The target is a host cell attachment protein from Alphaproteobacteria. The site, modelled here with an antibody Fv, spans helices, strands and neighbouring loops.

Target sequence: MQIPKGATVAVLDGQKLSLFHNTGDEANPSLTAAPTPAIDTDNKSGGVGHPSSSANPADSQQDEDGFTAGIADVLNKRAIEGKLKDLIVVAAPRALGELRKHYHQKLKDVLVGELSKDLTGHTSDDIQKAIAAA

Starting Fv: VH: EVQLVQSGAEVKKPGASVKVSCKASGYTFTTYLMHWVRQAPGQGLEWIGGIIIYKGETFYRRKFQGRVTMTADTSTSTVYMELSSLRSEDTAVYYCARGMWGGGWFFYWGQGTLVTVSS VL: DVQVTQSPSSLSASVGDRVTITCRSSESLLNEDGFNKLSWYLHKPGKAPQLLIYEASYLDSGVPDRFSGSGSGTDFTLTISSLQPEDFATYYCQQGYTIPWTFGQGTKVEIK

Computed backbone of the complex, before any changes:
């Protein structure tokens, strides 16, 4: 798939989020890392506090679902505020399935596509190539 | 808001061609696919094919191969579907529909265009 | 080609009834990532089809939660927990696993 100019690429699994912007164009994309927002997981997995305290959420399934819901909250808010022009989601299959449950209509309006792969920790070049091949 | 607005109803004779338009708004036109689906009277829904807008690359259901042509005009954000060598069984409501990359479903639909093929 | 077949072809129901429609596929719709590539639509005469459920169980935004989808592989179910006046329509399942994408023959839900 083509990456629109100015698009946001969200790369996630149940534990990590990376955001990129296409600062190039559609013919010559250039994925530039964007600041990764802090994701609040403390109340999203049933209201139980865990010792997890930062951008390194715990490995438990409850914490992973809470992390993914928190990602959706951030992306939904950006879409509602008009700060999200085009979105491509690259996510591990389980995280993708959980993320979909939380999509707001405004996010879906700008959702270009989903790629069901765990590419967290990959380079922006690897991510760009994987999207182009899809 | 995403909108797909189609051209008006058409009446054609057998052997003629029809060209239905679908004007898109509310999103970045070139980055999505557009699909076409039809429903003949008393029949279910039938997928015809689609177009990858930025490439102009098309993919058609085999029964329509050779009779259907899909094109896009990026300057007007409009997709066209042309069906040639019309037969009475081509009488149907024709819909354009948009999904997303990697999806096999359609979030957005045009209002439909009735094409009637009669002598 | 993958074929999908709905049951029943039609049914009569009253407001408030629980309605269940089934869809059976000639091949498994479960892809390698664990997603079932089956969707459900509502269609009324003179209107465009409306997506209700995608990938077996994901409710489209703005669709009331009285609609639910379940199933895996070859057997799928659409359930309407309490039928409302606006729910009298024809319902279609659609496989999105492999081209050509195909629809079921439809299930007409009529007022009793």
């Amino acid at each position: 798939m083509q990456i629109p100019k100015g698009a946001t690429v969200a790369v996630l699994d149940g534990q990590k989020l990376s955001l990129f912007h296409n600062t190039g164009d559609e013919a010559n994309p250039s994925l530039t890392a964007a600041p990764t927002p802090a994701i609040d997981t403390d109340n999203k997995s049933g209201g139980v506090g865990h010792p997890s305290s930062s951008a390194n959420p715990a490995d438990s399934q409850q914490d992973e679902d809470g992390f993914t819901a928190g990602i959706a909250d951030v992306l939904n808010k950006r879409a509602i505020e008009g700060k999200l022009k085009d979105l491509i989601v690259v996510a591990a299959p389980r995280a993708l399935g959980e993320l979909r449950k939380h999509y707001h209509q405004k996010l879906k309006d700008v959702l270009v596509g989903e790629l069901s792969k765990d590419l967290t920790g990959h380079t922006s070049d690897d991510i760009q190539k994987a999207i182009a091949a899809a | 808001e995403v909108q797909l607005v189609q051209s008006g109803a058409e009446v054609k004779k057998p052997g003629a061609s029809v060209k239905v338009s679908c004007k898109a708004s509310g999103y970045t036109f070139t980055t999505y696919l557009m699909h076409w689906v039809r429903q003949a009277p008393g029949q279910g829904l039938e997928w015809i094919g689609g177009i990858i807008i930025y490439k102009g690359e098309t993919f058609y259901r085999r029964k329509f191969q050779g009779r259907v042509t899909m094109t896009a005009d990026t300057s007007t954000s409009t997709v066209y579907m042309e069906l040639s060598s019309l037969r009475s069984e081509d009488t149907a409501v024709y819909y354009c529909a948009r999904g997303m990359w990697g999806g096999g479903w359609f979030f957005y639909w045009g209002q439909g265009t009735l094409v009637t093929v009669s002598s | 080609d993958v074929q999908v077949t709905q049951s029943p072809s039609s049914l009569s129901a009253s407001v408030g009834d629980r309605v269940t429609i089934t869809c059976r596929s000639s091949e498994s719709l479960l892809n390698e990532d664990g997603f079932n590539k089956l969707s459900w639509y509502l269609h009324k005469p003179g209107k465009a089809p409306q997506l209700l459920i995608y990938e077996a169980s994901y409710l489209d935004s703005g669709v009331p939660d009285r609609f639910s989808g379940s199933g895996s592989g070859t057997d799928f179910t659409l359930t309407i927990s309490s039928l409302q006046p606006e729910d009298f329509a024809t319902y279609y399942c659609q496989q999105g696993y492999t081209i050509p994408w195909t629809f079921g023959q439809g299930t007409k839900v009529e007022i009793k």

The prefixes H: and L: mark the binder's heavy and light chains, each numbered sequentially, and target residues have no prefix. All structures and binding changes here are computed predictions, not observations. Each candidate is built from and compared with the parent sequence, the best design so far.

## Candidate 1

Problem: H:T31, in CDR-H1, rests against P4. Is the H:T31→V variant a stronger binder than the parent sequence?

Solution: Yes, it is predicted to be stronger, and it becomes the parent sequence. Valine keeps P4 and also reaches V112, while H:Y32 gains a hydrogen bond to the L111 backbone. A nonpolar side chain probably suits this hydrophobic patch better than a hydroxyl does.

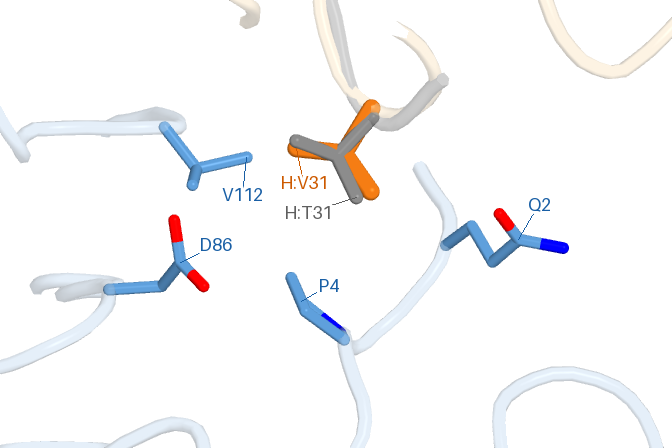
H:T31→V near P4 and V112, with the old side chain gray, the new one orange and target residues blue. These views use one predicted model apiece and draw its polar contacts as dashes; the text goes by what most predictions agree on, which may be fewer bonds.

## Candidate 2

Problem: L:S61, in CDR-L2, hydrogen-bonds to Q105 and K108. Does L:S61→Q make a poorer binder?

Solution: No, the prediction is an equivalent binder, so serine stays. Glutamine lies against the same two residues without the hydrogen bonds, and its packing may make up for them.

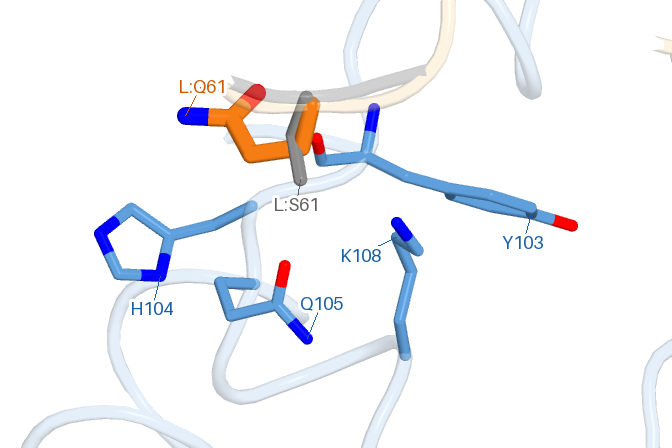
L:S61→Q beside Q105 and K108.

## Candidate 3

Problem: H:Y108, in CDR-H3, hydrogen-bonds to Q105 and D109. L:F35, in CDR-L1, nestles against P93, L96, G97 and R100. Does H:Y108→Q + L:F35→Y outperform the parent sequence?

Solution: No, it is predicted to underperform by a wide margin and is dropped. The complex cannot be modelled reliably. An added hydroxyl might fit badly against the helix, but this pair cannot show which change is responsible.

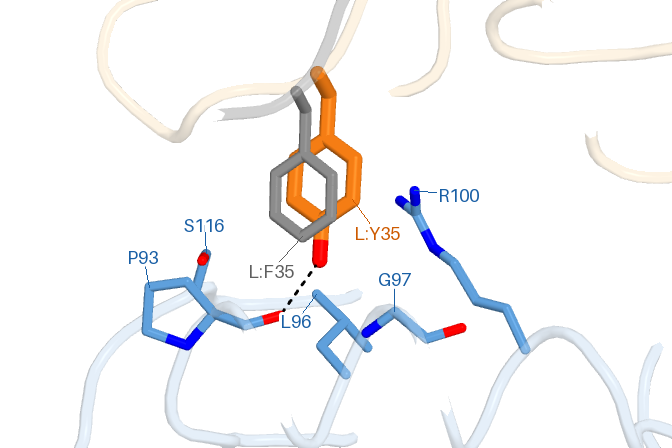
L:F35→Y among P93, L96, G97 and R100.

## Candidate 4

Problem: H:F107, in CDR-H3, leans on K108. Which bin does H:F107→L belong in: stronger, weaker or unchanged?

Solution: Much weaker in the model, so phenylalanine stays. Leucine still touches K108, though L:D33 loses its contact with P93. A flat ring may support the lysine's carbon chain better, but the contacts hardly explain so large a loss.

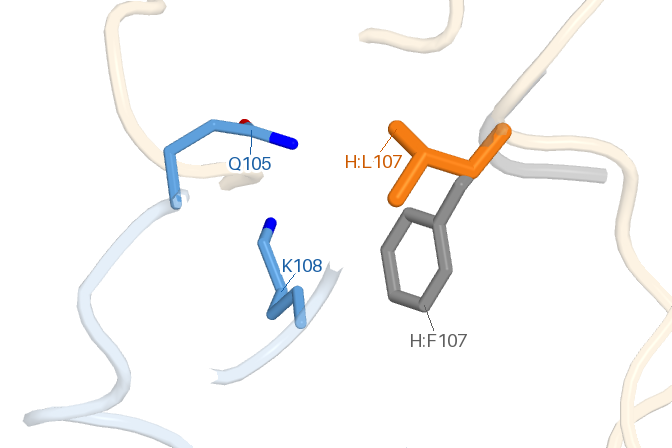
H:F107→L next to Q105 and K108.

## Candidate 5

Problem: H:Y108 hydrogen-bonds to Q105 and to both the side chain and backbone of D109. Does H:Y108→K retain less affinity than the parent sequence?

Solution: No, computed affinity is about the same, and the parent sequence stands. Lysine makes no lasting contact with the target, which suggests that the tyrosine's bonds add little overall.

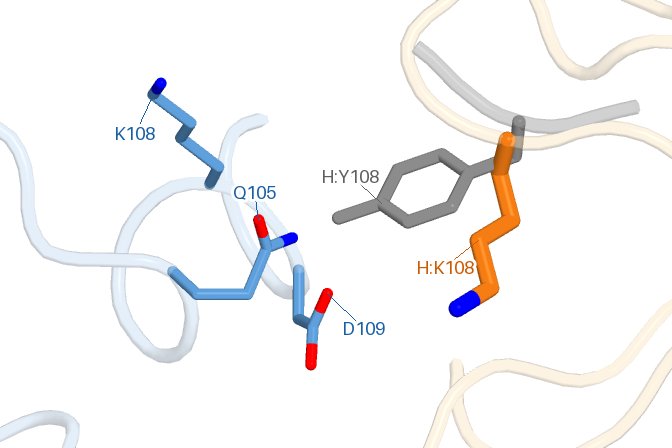
H:Y108→K with Q105, K108 and D109.

## Candidate 6

Problem: H:Y27, in CDR-H1, only grazes D109. Does H:Y27→R favour binding or disfavour it?

Solution: It is predicted to disfavour it and is not kept. Arginine reaches K85, but H:Y32 loses its hydrogen bond to the V110 backbone, and H:R98 loses those to the K108 and D109 backbones. The tyrosine may serve mainly to position these neighbours.

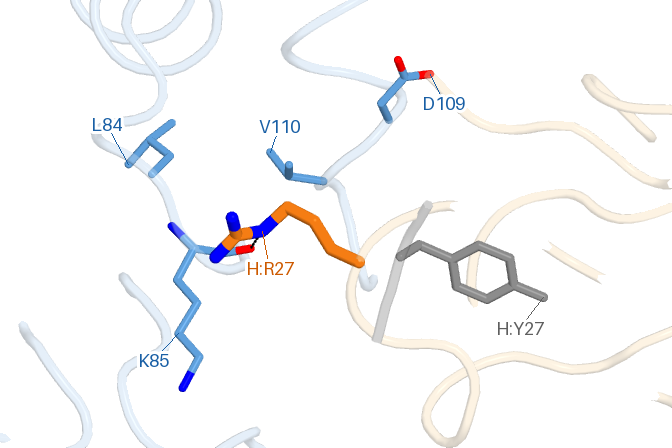
H:Y27→R near K85, D109 and V110.

## Candidate 7

Problem: L:D60, in CDR-L2, forms a salt bridge with K108. Is L:D60→V a stronger binder than the parent sequence?

Solution: No, it is computed to be far weaker, and aspartate stays. No dependable binding arrangement emerges. Valine cannot pair with the lysine's charge, so the missing salt bridge is the likely cause.

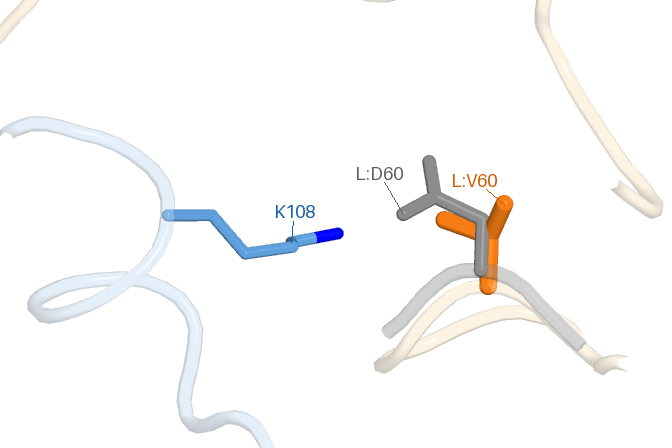
L:D60→V beside K108, with the variant laid onto the earlier design's pose.

## Candidate 8

Problem: H:V31 touches P4 and V112, while L:I99, in CDR-L3, has no consistent contact with the target. Is H:V31→A + L:I99→L a poorer binder?

Solution: No, it is predicted to be a far better binder, and both changes enter the parent sequence. Alanine keeps only V112, L:L99 still has no stable partner, and H:W101 loses its contact with V112. These contacts do not explain the gain, and neither change can be credited alone.

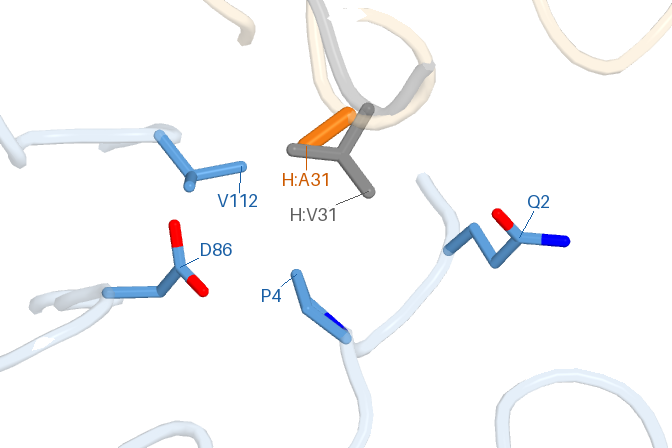
H:V31→A near P4 and V112.

## Candidate 9

Problem: H:R98, in CDR-H3, hydrogen-bonds to the backbones of K108 and D109. Is it fair to say that H:R98→N outperforms the parent sequence?

Solution: No, its modelled binding falls far short, so arginine stays. The variant's placement on the target is uncertain. Asparagine is probably too short to reach the backbone carbonyls, and it lacks the positive charge that suits them.

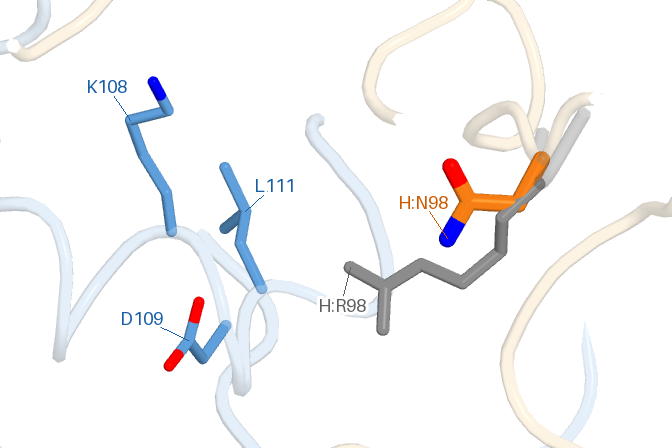
H:R98→N near K108, D109 and L111, overlaid on the earlier design's pose.

## Candidate 10

Problem: H:Y108 still bonds to Q105 and D109. Should H:Y108→V be filed under stronger, weaker or unchanged?

Solution: About unchanged, by prediction, and it is not adopted. Valine has no persistent target contact, L:S61 gains packing against Q105, and H:W101 loses its contact with A134. Again the tyrosine's bonds seem dispensable, perhaps because water can replace them.

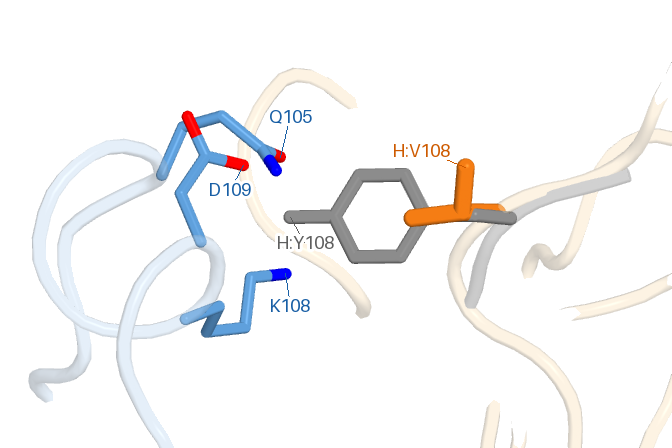
H:Y108→V with Q105, K108 and D109.

## Candidate 11

Problem: H:Y27 brushes D109, and H:F107 rests on K108. Does H:Y27→R + H:F107→D retain less affinity than the parent sequence?

Solution: Yes, far less is predicted, and both changes are discarded. There is no trustworthy model of the contacts. H:Y27→R alone costs less in an earlier parent sequence, so replacing the ring at H:107 with a small charged group probably adds to the damage.

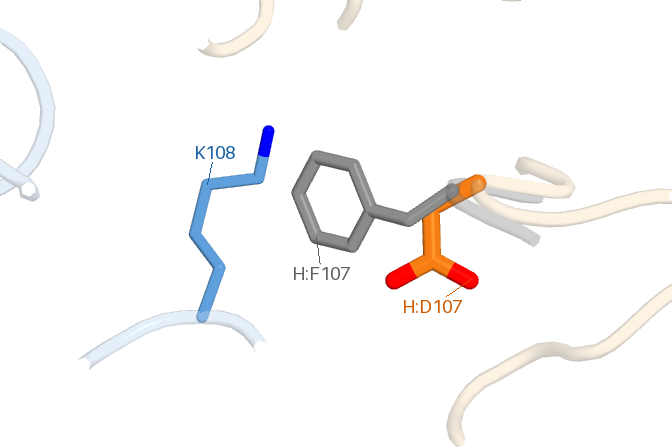
H:F107→D beside K108, superimposed on the earlier design's pose.

## Candidate 12

Problem: H:Y54, in CDR-H2, lies against Q2. Does H:Y54→T help binding or hinder it?

Solution: It hinders binding in the model, so tyrosine stays. Threonine still touches Q2 and adds a hydrogen bond to it, while H:W101 loses A134. The new bond apparently cannot replace the broad surface of a ring.

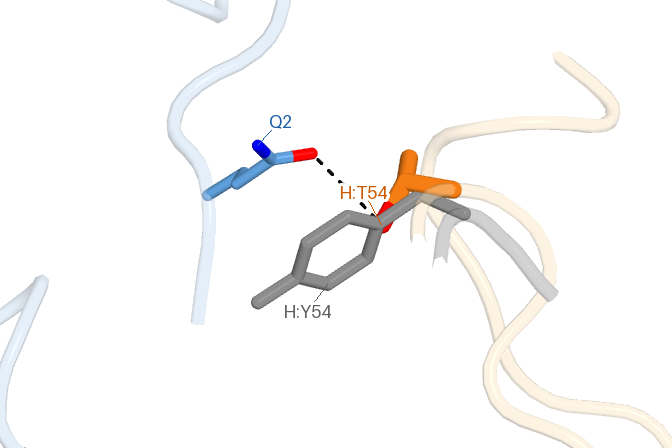
H:Y54→T next to Q2.

## Candidate 13

Problem: L:E55, in CDR-L2, makes a salt bridge with R100. Does L:E55→W give a stronger binder?

Solution: No, it is expected to be weaker, and glutamate stays. Tryptophan lies against R100, H:W101 regains packing with V112, and L:Y58 adds a hydrogen bond to the G97 backbone. The charge pair seems to be worth more than these additions together.

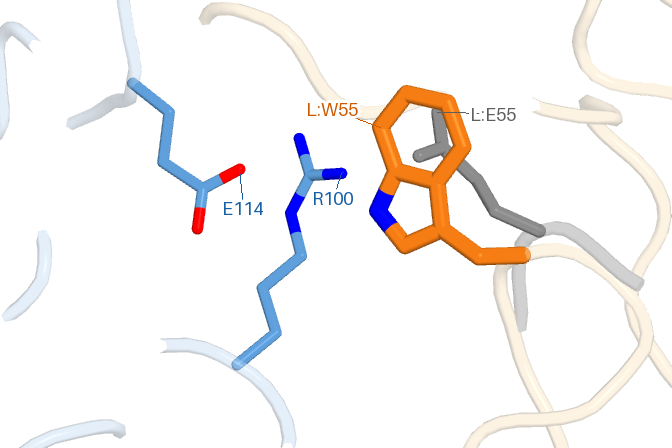
L:E55→W near R100 and E114.

## Candidate 14

Problem: H:Y108 meets Q105 and the acidic D109 through hydrogen bonds. Is H:Y108→R a poorer binder than the parent sequence?

Solution: No, it is modelled as equivalent, and the parent sequence stands. Arginine forms a salt bridge with D109. L:S61 trades its hydrogen bond to Q105 for packing and bonds to the Y103 backbone. The new bridge may only repay what is lost, at a position that also tolerates lysine and valine.

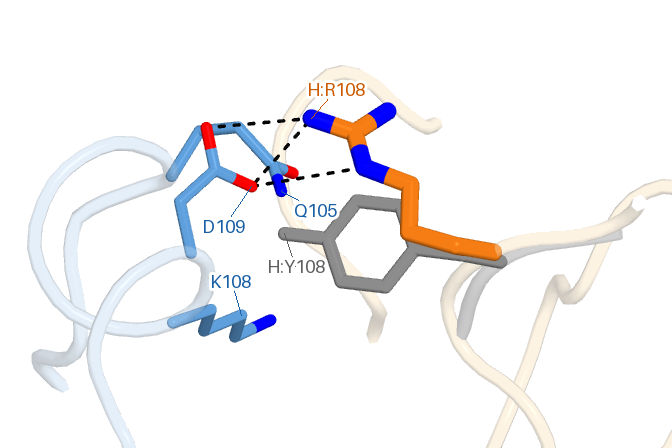
H:Y108→R with Q105, K108 and D109.

## Candidate 15

Problem: H:Y54 touches Q2. H:W101, in CDR-H3, contacts M1 and A134, and its backbone hydrogen-bonds to those of V112 and E114. Does H:Y54→N + H:W101→Y outperform the parent sequence?

Solution: No, it is predicted to underperform and is set aside. Asparagine touches and hydrogen-bonds to Q2. H:Y101 keeps M1 and the backbone bonds but loses A134. Smaller side chains may cover the target less well, though the two effects cannot be separated.

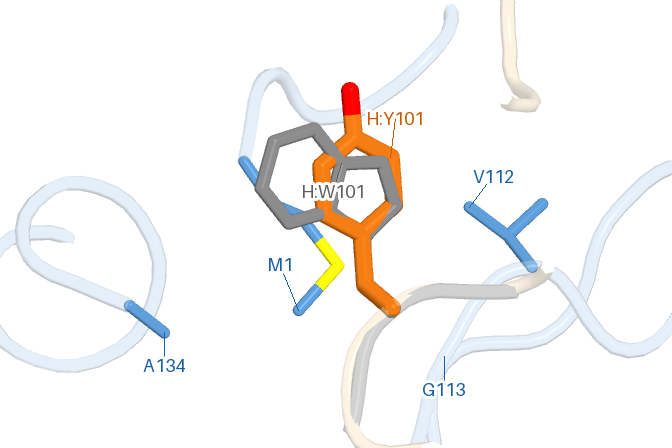
H:W101→Y among M1, V112, G113 and A134.

## Candidate 16

Problem: H:Y54 sits against Q2, and the framework residue L:Y54 against R100. Where does H:Y54→R + L:Y54→F fall: stronger, weaker or unchanged?

Solution: Far weaker, as computed, and neither change is kept. Arginine retains Q2 and gains a salt bridge with E26, phenylalanine retains R100, and H:W101 loses A134. Losing the heavy-chain ring or the light-chain hydroxyl could matter, but the contacts leave the size of the drop unexplained.

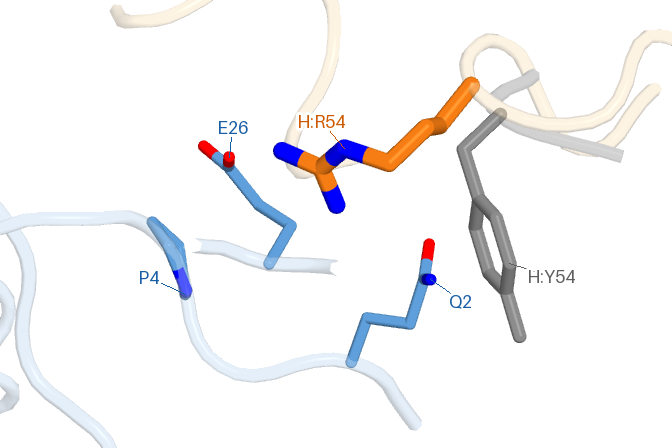
H:Y54→R near Q2, P4 and E26.

## The resulting design

The best design overall is candidate 8. It differs from the start by H:T31→A + L:I99→L and is predicted to bind far better.

Final Fv: VH: EVQLVQSGAEVKKPGASVKVSCKASGYTFTAYLMHWVRQAPGQGLEWIGGIIIYKGETFYRRKFQGRVTMTADTSTSTVYMELSSLRSEDTAVYYCARGMWGGGWFFYWGQGTLVTVSS VL: DVQVTQSPSSLSASVGDRVTITCRSSESLLNEDGFNKLSWYLHKPGKAPQLLIYEASYLDSGVPDRFSGSGSGTDFTLTISSLQPEDFATYYCQQGYTLPWTFGQGTKVEIK

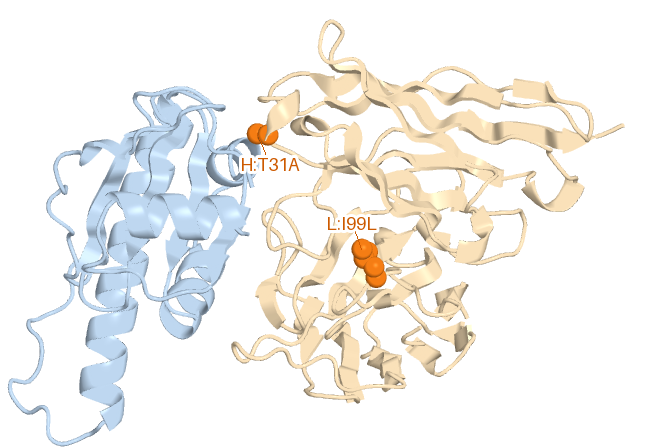
The final complex, with the target pale blue, the binder pale orange and the side chains that differ from the start as orange spheres.

## What does this target want from a binder?

The predictions favour acidic side chains opposite the target's basic helical residues, with L:D60 facing K108 and L:E55 facing R100. They also favour a long, positive H:R98 reaching the backbone of K108 and D109. At H:31, a small nonpolar residue beside V112 does well, and the best result pairs alanine there with leucine at L:99.

Aromatic rings are preferred over the alternatives tried at H:F107, H:Y54 and H:Y27, the last probably as a support for its neighbours. L:F35 covers the helix from P93 to R100, and H:W101 pairs with the backbone at V112 and E114. Both look worth keeping, although they are altered only alongside other changes. H:108 tolerates lysine, valine and arginine, and L:61 tolerates glutamine, with no predicted gain.

The changes to avoid are hydrophobic replacements for those two acids, a shorter side chain at H:98, and giving up a packed ring for an extra polar contact. In these models, more contacts do not reliably mean stronger binding.